# Shaping a nanobody against a cofactor biosynthesis protein

An exposed strand edge offers backbone hydrogen bonds, but a binder must reach them through a mixture of greasy and charged side chains, and pays for any charge it strips of water without supplying a partner. That is the problem posed by this site on a dinitrogenase iron-molybdenum cofactor biosynthesis protein from Spirochaetota. All structures and binding changes here come from a computational model, not from measurement.

Target sequence: MKTAIPTNDKISISNVFGRAEYFAIFDESGIVEILDNRENAKLPGGAGINTAQALIKNEVNRIITIDFGPKAKDTIKDRNIEVIMVKEEKTINDLIKQYK

Starting nanobody: QVQLQESGGGLVQAGGSLRLSCAASGRTSSIDLMGWFRQAPGKEREFVAAILWIYGSTKYVDSVKGRFTISRDNSKNTVYLEMNSLKPEDTAVYYCGAGRPGNLVKGGAEQYDYWGQGTQVTVSS

Co-folded model of the target and the binder:
Amino acid sequence: MKTAIPTNDKISISNVFGRAEYFAIFDESGIVEILDNRENAKLPGGAGINTAQALIKNEVNRIITIDFGPKAKDTIKDRNIEVIMVKEEKTINDLIKQYK
Amino acid sequence: QVQLQESGGGLVQAGGSLRLSCAASGRTSSIDLMGWFRQAPGKEREFVAAILWIYGSTKYVDSVKGRFTISRDNSKNTVYLEMNSLKPEDTAVYYCGAGRPGNLVKGGAEQYDYWGQGTQVTVSS
């Protein structure tokens, strides 16, 4: 299972999804990728769509995020991708411990 | 611009140990991925080990698992490769690489933007 967490500082979960600068990507072995999302984050529009498409291309199965907009939700529809919403800022390391 | 300098290579008998160091200098704040590759004469450069700087996550080629350990020292901007139980087939020039955001699983040399000059490791039988 491949899980993505949006982040701007590579330490804490971002408050935003589509305009997050990076994604930390982890599996059972730990964090295996830092995905650079800065080109999508800078788009004048469609950031959520393009970011979701980048995660689909990266074969992500699960997203842990504070915010997840309707365009991103529509983009992952029918893709067998779980979205876990969290309410408060946490470190990426704490989220990995909680969700493996 | 990042500069990488390897050290710690040398001649060792089979079963012996060596510790390689790779010191990074310059604009190191943009580096997220560091790795070790090796190249024996007449062969392609092959992946040995990699580490994600911030997270400490590591990956190894199967032939070195359990024998080699990659680690980092945050205070020195230095990555290490501790090599134990060395075999003659480990003989190669070892190169340190550094790259921007990257993927441990894919592991390819194309992810590394900067390379050191290499350090020779020779394992005699």
């Amino acid at each position: 299972m491949k899980t993505a967490i949006p982040t701007n500082d590579k330490i804490s979960i971002s408050n935003v999804f589509g305009r997050a600068e990076y994604f930390a990507i982890f599996d059972e072995s730990g964090i295996v990728e830092i995905l650079d999302n800065r080109e999508n984050a800078k788009l004048p529009g469609g950031a959520g769509i393009n970011t979701a498409q980048a995660l689909i291309k990266n074969e992500v199965n699960r997203i842990i995020t504070i915010d997840f907009g309707p365009k991103a939700k529509d983009t992952i529809k029918d893709r067998n991708i779980e979205v876990i919403m969290v309410k408060e800022e946490k470190t990426i390391n704490d989220l990995i411990k909680q969700y493996k | 611009q990042v500069q990488l300098q390897e050290s710690g290579g040398g001649l060792v008998q089979a079963g012996g140990s060596l510790r390689l160091s790779c010191a990074a200098s310059g604009r190191t704040s943009s580096i997220d991925l560091m790795g070790w590759f090796r190249q024996a004469p007449g062969k392609e450069r092959e992946f040995v080990a990699a580490i994600l700087w911030i997270y400490g996550s590591t990956k190894y080629v199967d032939s070195v698992k359990g024998r080699f350990t990659i680690s980092r020292d945050n205070s020195k901007n230095t990555v290490y490769l501790e090599m134990n139980s060395l075999k003659p087939e480990d003989t190669a020039v070892y190169y340190c690489g550094a790259g921007r955001p990257g993927n441990l699983v894919k592991g390819g040399a194309e992810q590394y933007d900067y390379w050191g000059q290499g350090t020779q490791v020779t394992v005699s039988s």

Numbering is sequential along each chain, not an antibody scheme. The binder's CDR3 loop pairs backbone to backbone with the target's Val32 and Ile34, while CDR1 and CDR2 gather around the target's Lys10 and Ile31. Each candidate is made from the best design so far and compared with it.

## Tyr55 to Val and Asn103 to Thr

The binder's Tyr55, in CDR2, hydrogen-bonds to the target's Lys10 backbone and rests against Lys10, Ile31 and Ile34. Asn103, in CDR3, hydrogen-bonds to the target's Glu33. This candidate is predicted to perform far worse than the starting design. No reliable pose emerges. Valine lacks tyrosine's reach and hydroxyl, a plausible cost, but either mutation could be responsible.

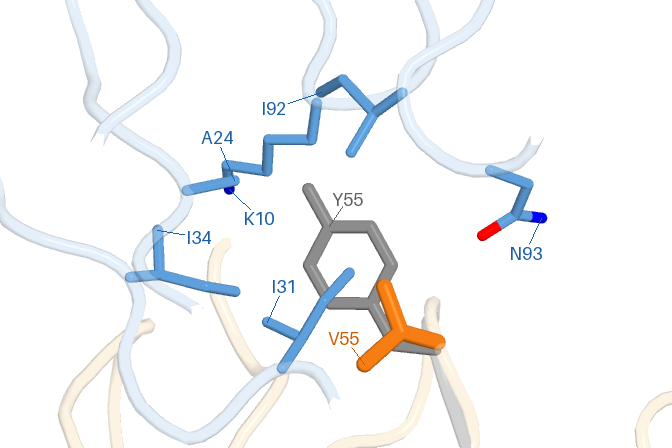
Tyr55 to Val, laid onto the earlier pose near the target's Lys10, Ile31 and Ile34, with the old side chain gray, the new one orange and target residues blue. In every panel, a dashed line is a polar contact in that particular model; the text goes by what most predictions agree on, which may be fewer bonds.

## Gly102 to His

The binder's Gly102 makes a backbone hydrogen bond with the target's Ile34. The bottom line is much poorer predicted binding. The model cannot place this candidate confidently. Glycine permits close approach and unusual backbone angles, and histidine probably denies the loop one or both.

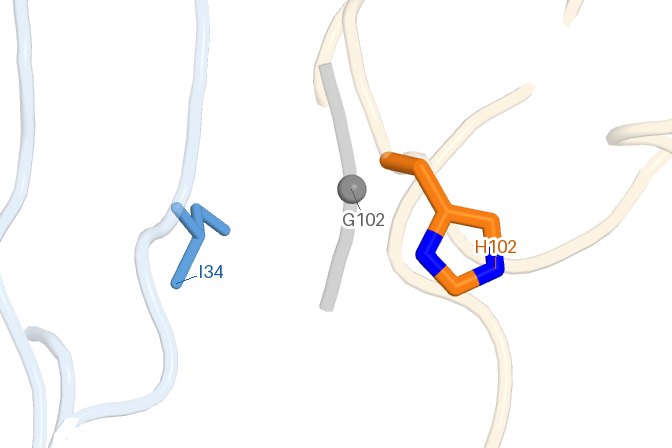
Gly102 to His beside the target's Ile34.

## Ser57 to Thr and Asn103 to Asp

Ser57, in CDR2, hydrogen-bonds to the target's Ile31 backbone, and Asn103 to its Glu33. With these mutations on the binder, computed binding is sharply down. The pose becomes uncertain. Aspartate may repel Glu33, or threonine's extra methyl may crowd the backbone contact.

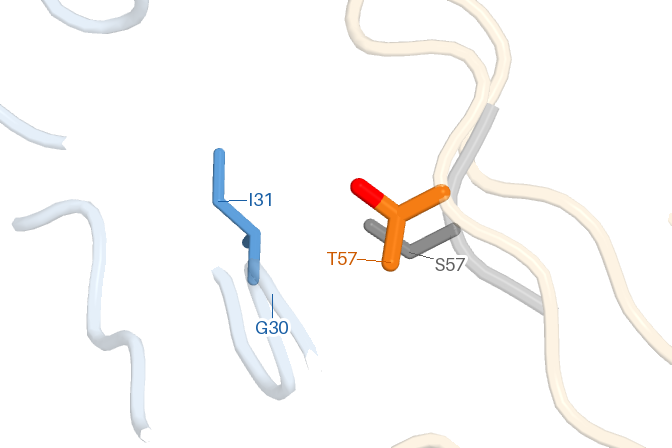
Ser57 to Thr near the target's Gly30 and Ile31.

## Asp32 to Ala and Pro101 to Ala

The binder's Asp32, in CDR1, forms a salt bridge with the target's Lys10 and also touches Ile34. Pro101, in CDR3, lies against the target's Tyr22, Ile34 and Asp36. Predicted binding improves, and both mutations are carried forward.

The alanines keep the packing contacts, though the salt bridge goes. The binder's Ser30 and Arg100 gain backbone hydrogen bonds to the target's Lys10, and Tyr55 leaves the target's Ile34 and meets Asn93. Smaller side chains may let the loops settle closer, but neither mutation can be credited alone.

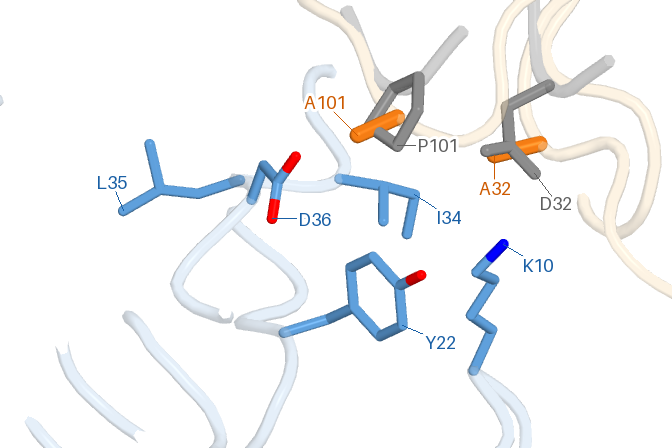
Asp32 to Ala and Pro101 to Ala among the target's Lys10, Tyr22, Ile34 and Asp36.

## Leu52 to Arg and Tyr55 to His

Leu52, in CDR2, covers the target's Ile31 and Val32. Tyr55 keeps its bond to the target's Lys10 backbone and now lies against Ile31, Ile92 and Asn93. Following these mutations, the target is expected to be bound far more weakly. No dependable pose is found. Arginine brings charge to a greasy patch and histidine is shorter than tyrosine; either could hurt.

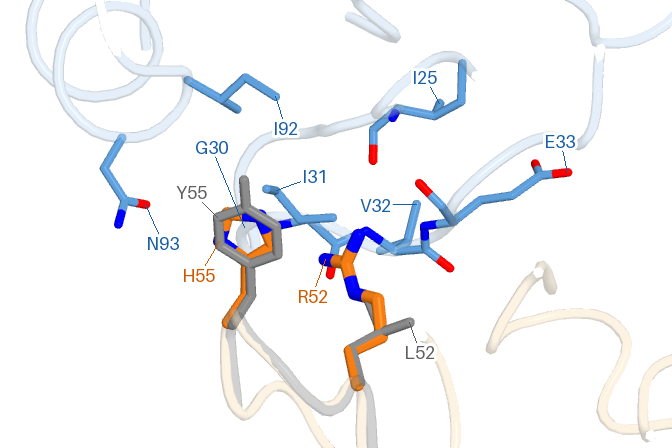
Leu52 to Arg and Tyr55 to His, laid onto the earlier pose near the target's Ile31, Val32 and Ile92.

## Ala101 to Gln

The binder's Ala101 nestles against the target's Tyr22, Ile34 and Asp36. When it comes to glutamine here, modelled binding gets much worse. With no trustworthy pose to inspect, a reasonable guess is that the longer side chain does not fit.

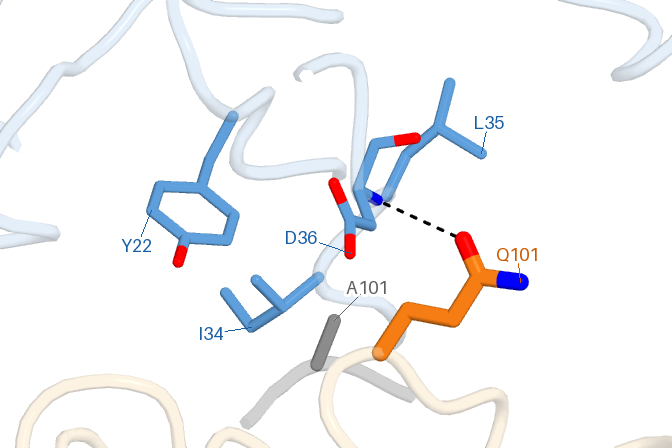
Ala101 to Gln beside the target's Tyr22, Ile34 and Asp36.

## Ala101 to Trp

The same alanine, facing the target's Tyr22, Ile34 and Asp36, becomes a large aromatic residue. This candidate is predicted to perform far worse than the best design so far. Its placement is again uncertain. Polar and aromatic replacements both fare poorly, which suggests that size is the limit.

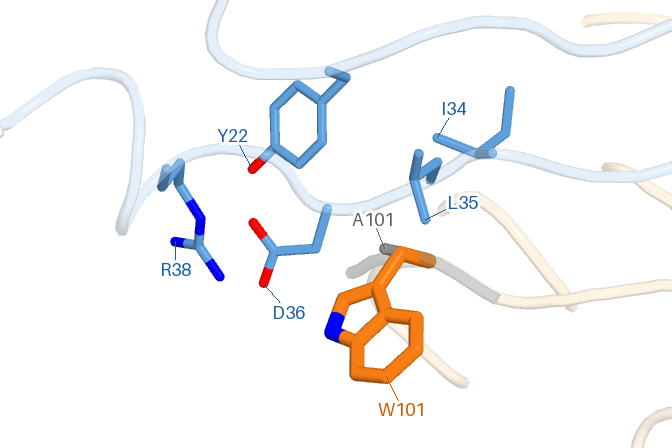
Ala101 to Trp near the target's Tyr22, Ile34, Asp36 and Arg38.

## Leu52 to Glu and Leu104 to Arg

Both binder leucines touch the target's Val32. Leu52 also contacts Ile31, while Leu104, in CDR3, pairs with the Val32 backbone. The predicted result is much poorer binding. The model settles on no clear pose. Charge of either sign seems ill suited to this nonpolar surface, although Leu52 never changes alone.

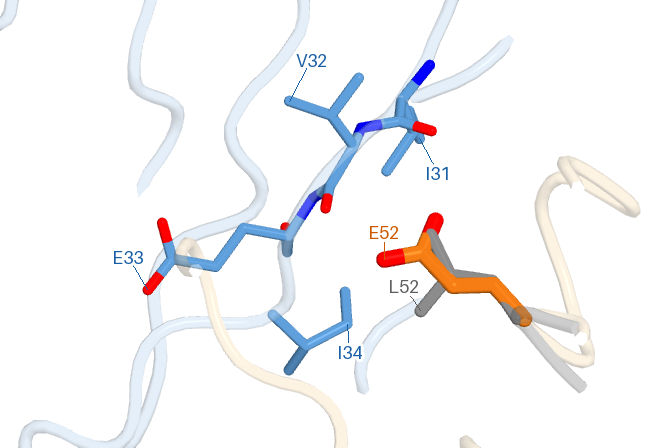
Leu52 to Glu, laid onto the earlier pose near the target's Ile31 and Val32.

## Arg100 to Glu

The binder's Arg100, in CDR3, bonds through its backbone to the target's Lys10, but its positive side chain sits near the target's Arg38. With glutamate on the binder, computed binding is up, and the mutation is kept.

The backbone bond survives, and Glu100 forms a salt bridge with Arg38. Since nothing else is mutated, turning repulsion into attraction is the likely explanation.

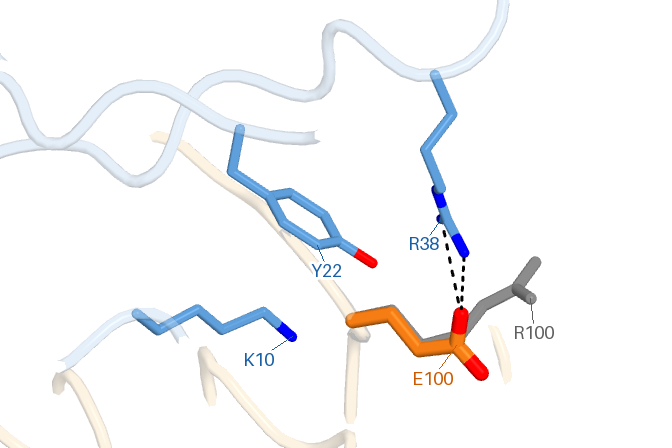
Arg100 to Glu near the target's Lys10, Tyr22 and Arg38.

## Ala32 to Leu and Glu100 to Trp

The binder's Ala32 touches the target's Lys10 and Ile34, and Glu100 pairs with its Arg38. Predicted binding worsens greatly. No convincing pose remains. Tryptophan cannot make the salt bridge, and either larger side chain might crowd the region around Lys10.

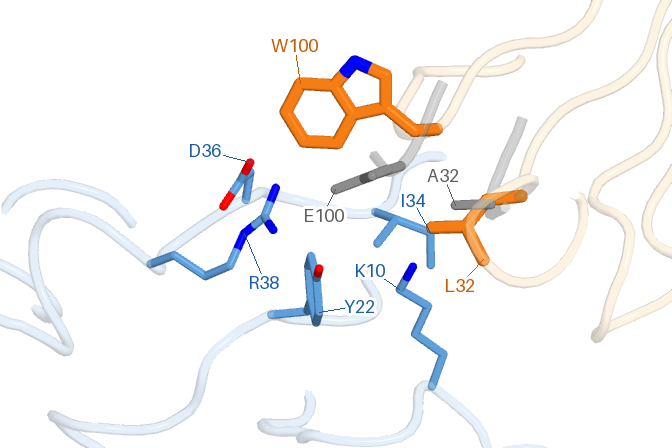
Ala32 to Leu and Glu100 to Trp near the target's Lys10, Ile34 and Arg38.

## Asn103 to Ser and Val105 to Glu

Asn103 hydrogen-bonds to the target's Glu33, while Val105, also in CDR3, only grazes the target's Val32. Following these mutations, the target is expected to be bound better, and both are carried forward.

Ser103 still touches Glu33 but loses the hydrogen bond. Glu105 lies against Val32 and forms a salt bridge with the target's Lys2, despite the nearby negative charge of Asp27. The binder's Lys106 gains a hydrogen bond to the target's Asn58. The new salt bridge is an appealing explanation, but serine may contribute too.

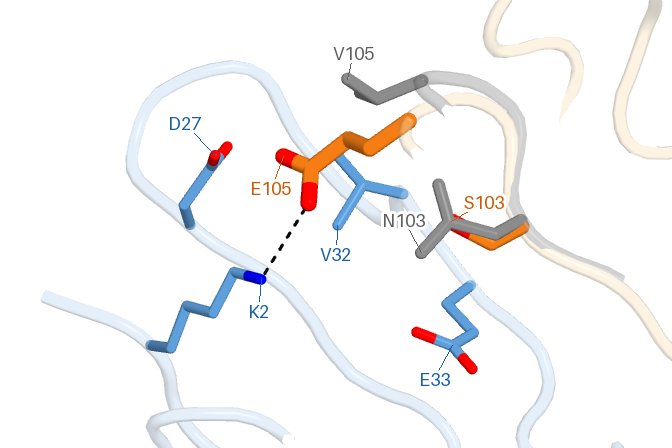
Asn103 to Ser and Val105 to Glu near the target's Lys2, Asp27, Val32 and Glu33.

## Tyr55 to Lys and Leu104 to Trp

Tyr55 spans the target's Lys10 backbone, Ile31, Ile92 and Asn93, and Leu104 holds its Val32. For this pair, modelled binding gets much worse. The candidate has no reliable pose. Losing the ring against the isoleucines could be responsible, as could tryptophan's bulk at the strand edge.

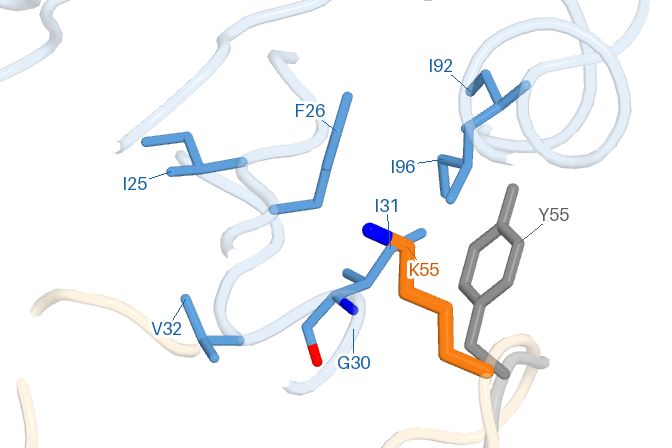
Tyr55 to Lys, laid onto the earlier pose near the target's Ile31 and Ile92.

## Ala101 to Asn and Ser103 to Asn

Ala101 contacts the target's Tyr22, Ile34 and Asp36, and Ser103 its Glu33. This candidate is predicted to perform far worse than the best design so far.

Asn101 keeps the same neighbors and Asn103 restores the hydrogen bond to Glu33, while the binder's Lys106 loses the target's Asn58. Earlier designs tolerated Asn103, so suspicion falls on crowding at 101, though the contacts do not establish it.

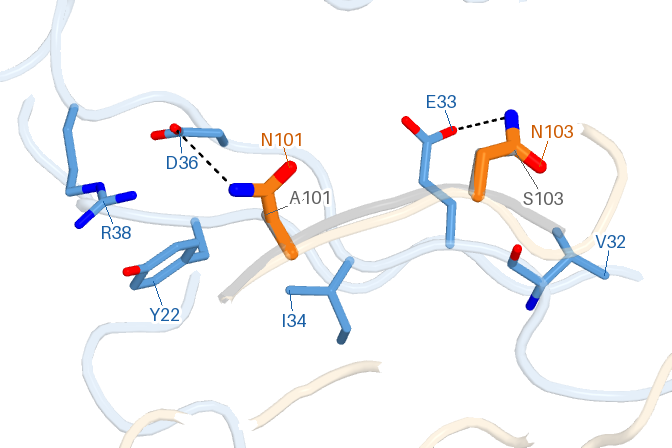
Ala101 to Asn and Ser103 to Asn near the target's Tyr22, Glu33, Ile34 and Asp36.

## Ser103 to Pro

Ser103 touches the target's Glu33 and sits between the binder's strand-pairing residues. The bottom line is much poorer computed binding.

Proline still touches Glu33, but the binder's Glu105 moves away from the target's Lys2 and Asp27, and Lys106 loses the target's Asn58. The rigid ring probably reshapes the loop beyond it.

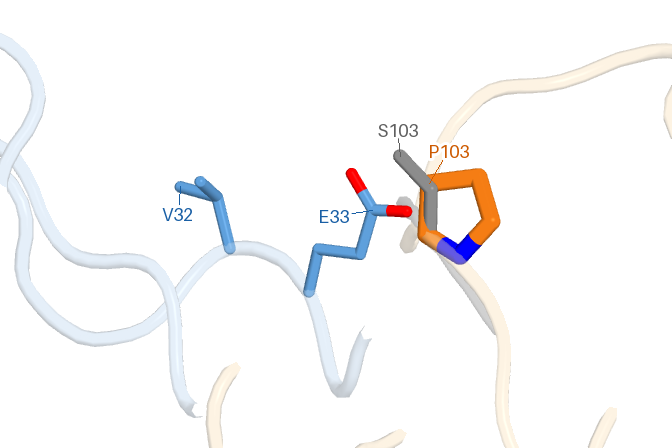
Ser103 to Pro beside the target's Val32 and Glu33.

## Lys106 to His

Lys106, in CDR3, forms a salt bridge with the target's Glu33 and a hydrogen bond to Asn58. With histidine on the binder, predicted binding is about flat, and lysine stays.

His106 makes no lasting contact with the target. Lysine's bonds therefore seem to add little, perhaps because water competes well for them.

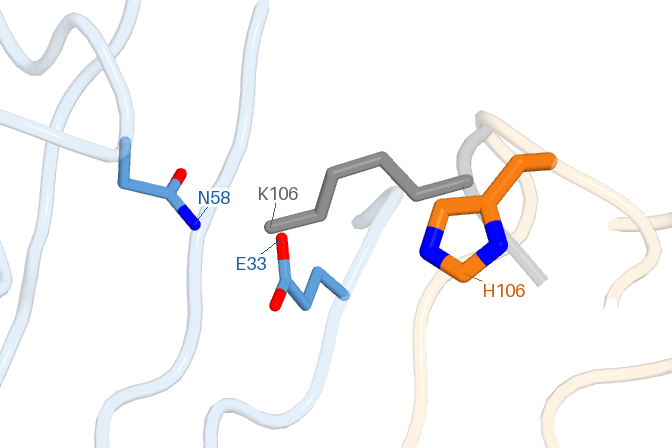
Lys106 to His near the target's Glu33 and Asn58.

## Ser57 to Val and Glu100 to Met

Ser57 hydrogen-bonds to the target's Ile31 backbone, and Glu100 pairs with its Arg38. Modelled binding worsens greatly.

Val57 has no hydroxyl and merely brushes Ile31. Met100 keeps the backbone bond to the target's Lys10 but loses the salt bridge. Either missing polar contact could account for the drop.

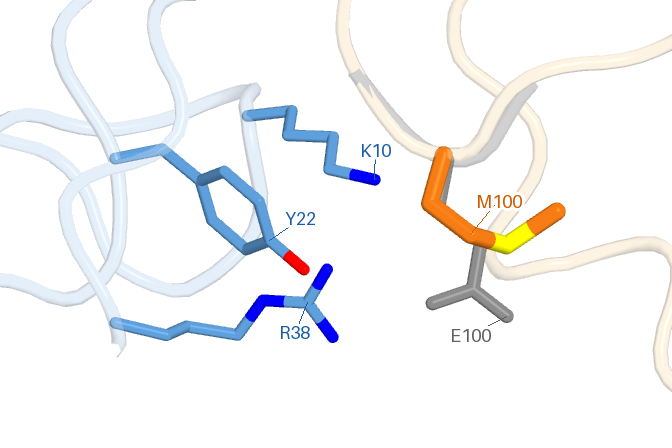
Glu100 to Met near the target's Lys10, Tyr22 and Arg38.

## Ala32 to Arg and Glu100 to Ser

The binder's Ala32 sits against the target's Lys10 and Ile34, and Glu100 engages Lys10 and Arg38. Following these mutations, the target is expected to be bound far more weakly. The pose is unresolved. Adding positive charge while removing negative charge probably suits this basic patch poorly.

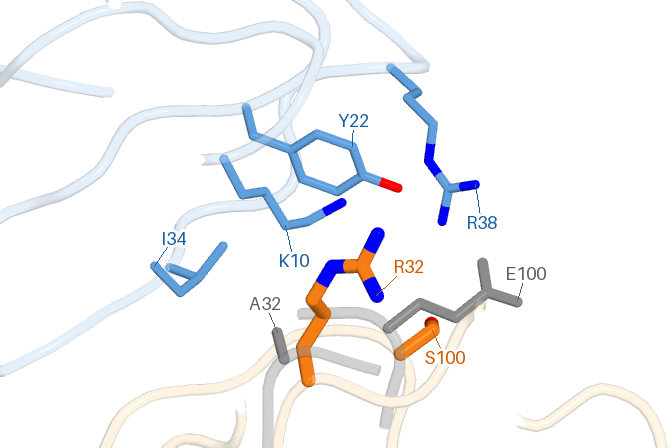
Ala32 to Arg and Glu100 to Ser near the target's Lys10, Ile34 and Arg38.

## Glu105 to Arg

The binder's Glu105 pairs with the target's Lys2, touches Val32 and lies near Asp27. When it comes to reversing this charge, predicted binding gets much worse. The model finds no secure pose. Arginine could in principle pair with Asp27, but repulsion from Lys2, or simple bulk, apparently matters more.

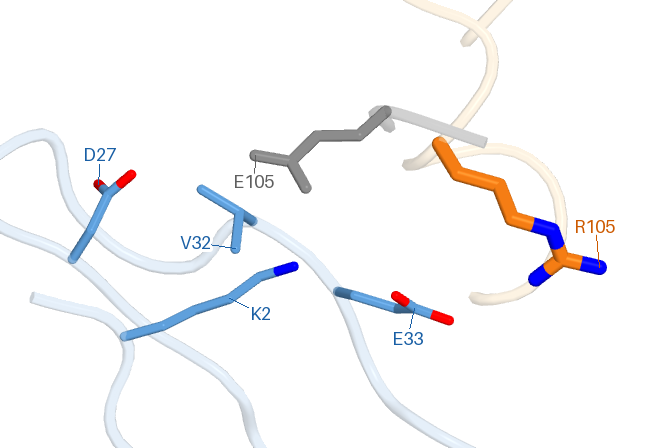
Glu105 to Arg near the target's Lys2, Asp27 and Val32.

## The resulting design

The best design overall combines Asp32 to Ala, Arg100 to Glu, Pro101 to Ala, Asn103 to Ser and Val105 to Glu. It is predicted to bind far better than the starting nanobody, with a confidently modelled interface.

Final sequence: QVQLQESGGGLVQAGGSLRLSCAASGRTSSIALMGWFRQAPGKEREFVAAILWIYGSTKYVDSVKGRFTISRDNSKNTVYLEMNSLKPEDTAVYYCGAGEAGSLEKGGAEQYDYWGQGTQVTVSS

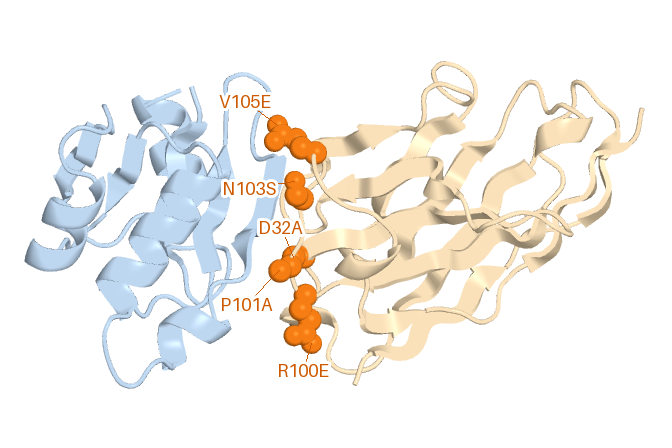
The whole final complex, with the target pale blue, the binder pale orange and side chains that differ from the start as orange spheres.

## What this target wants

The predictions favor a compact CDR3 against the target's Val32 to Ile34 strand: glycine at binder position 102, alanine at 101, a small non-proline residue such as serine at 103, and leucine at 104. They favor glutamates at 100 and 105, facing the target's Arg38 and Lys2, with the clearest evidence at 100. The binder's Lys106 appears replaceable.

Elsewhere, the favored arrangement has alanine at binder position 32 beside the target's Lys10, Leu52 and Tyr55 over the nonpolar patch around the target's Ile31, and Ser57 bonding to that residue's backbone. These preferences, like that for Leu104, are less certain because they rest on paired mutations.

The predictions argue against bulk at 101 or 102, proline at 103 and positive charge at 100 or 105, and more tentatively against large residues at 32 or charges on the nonpolar patch.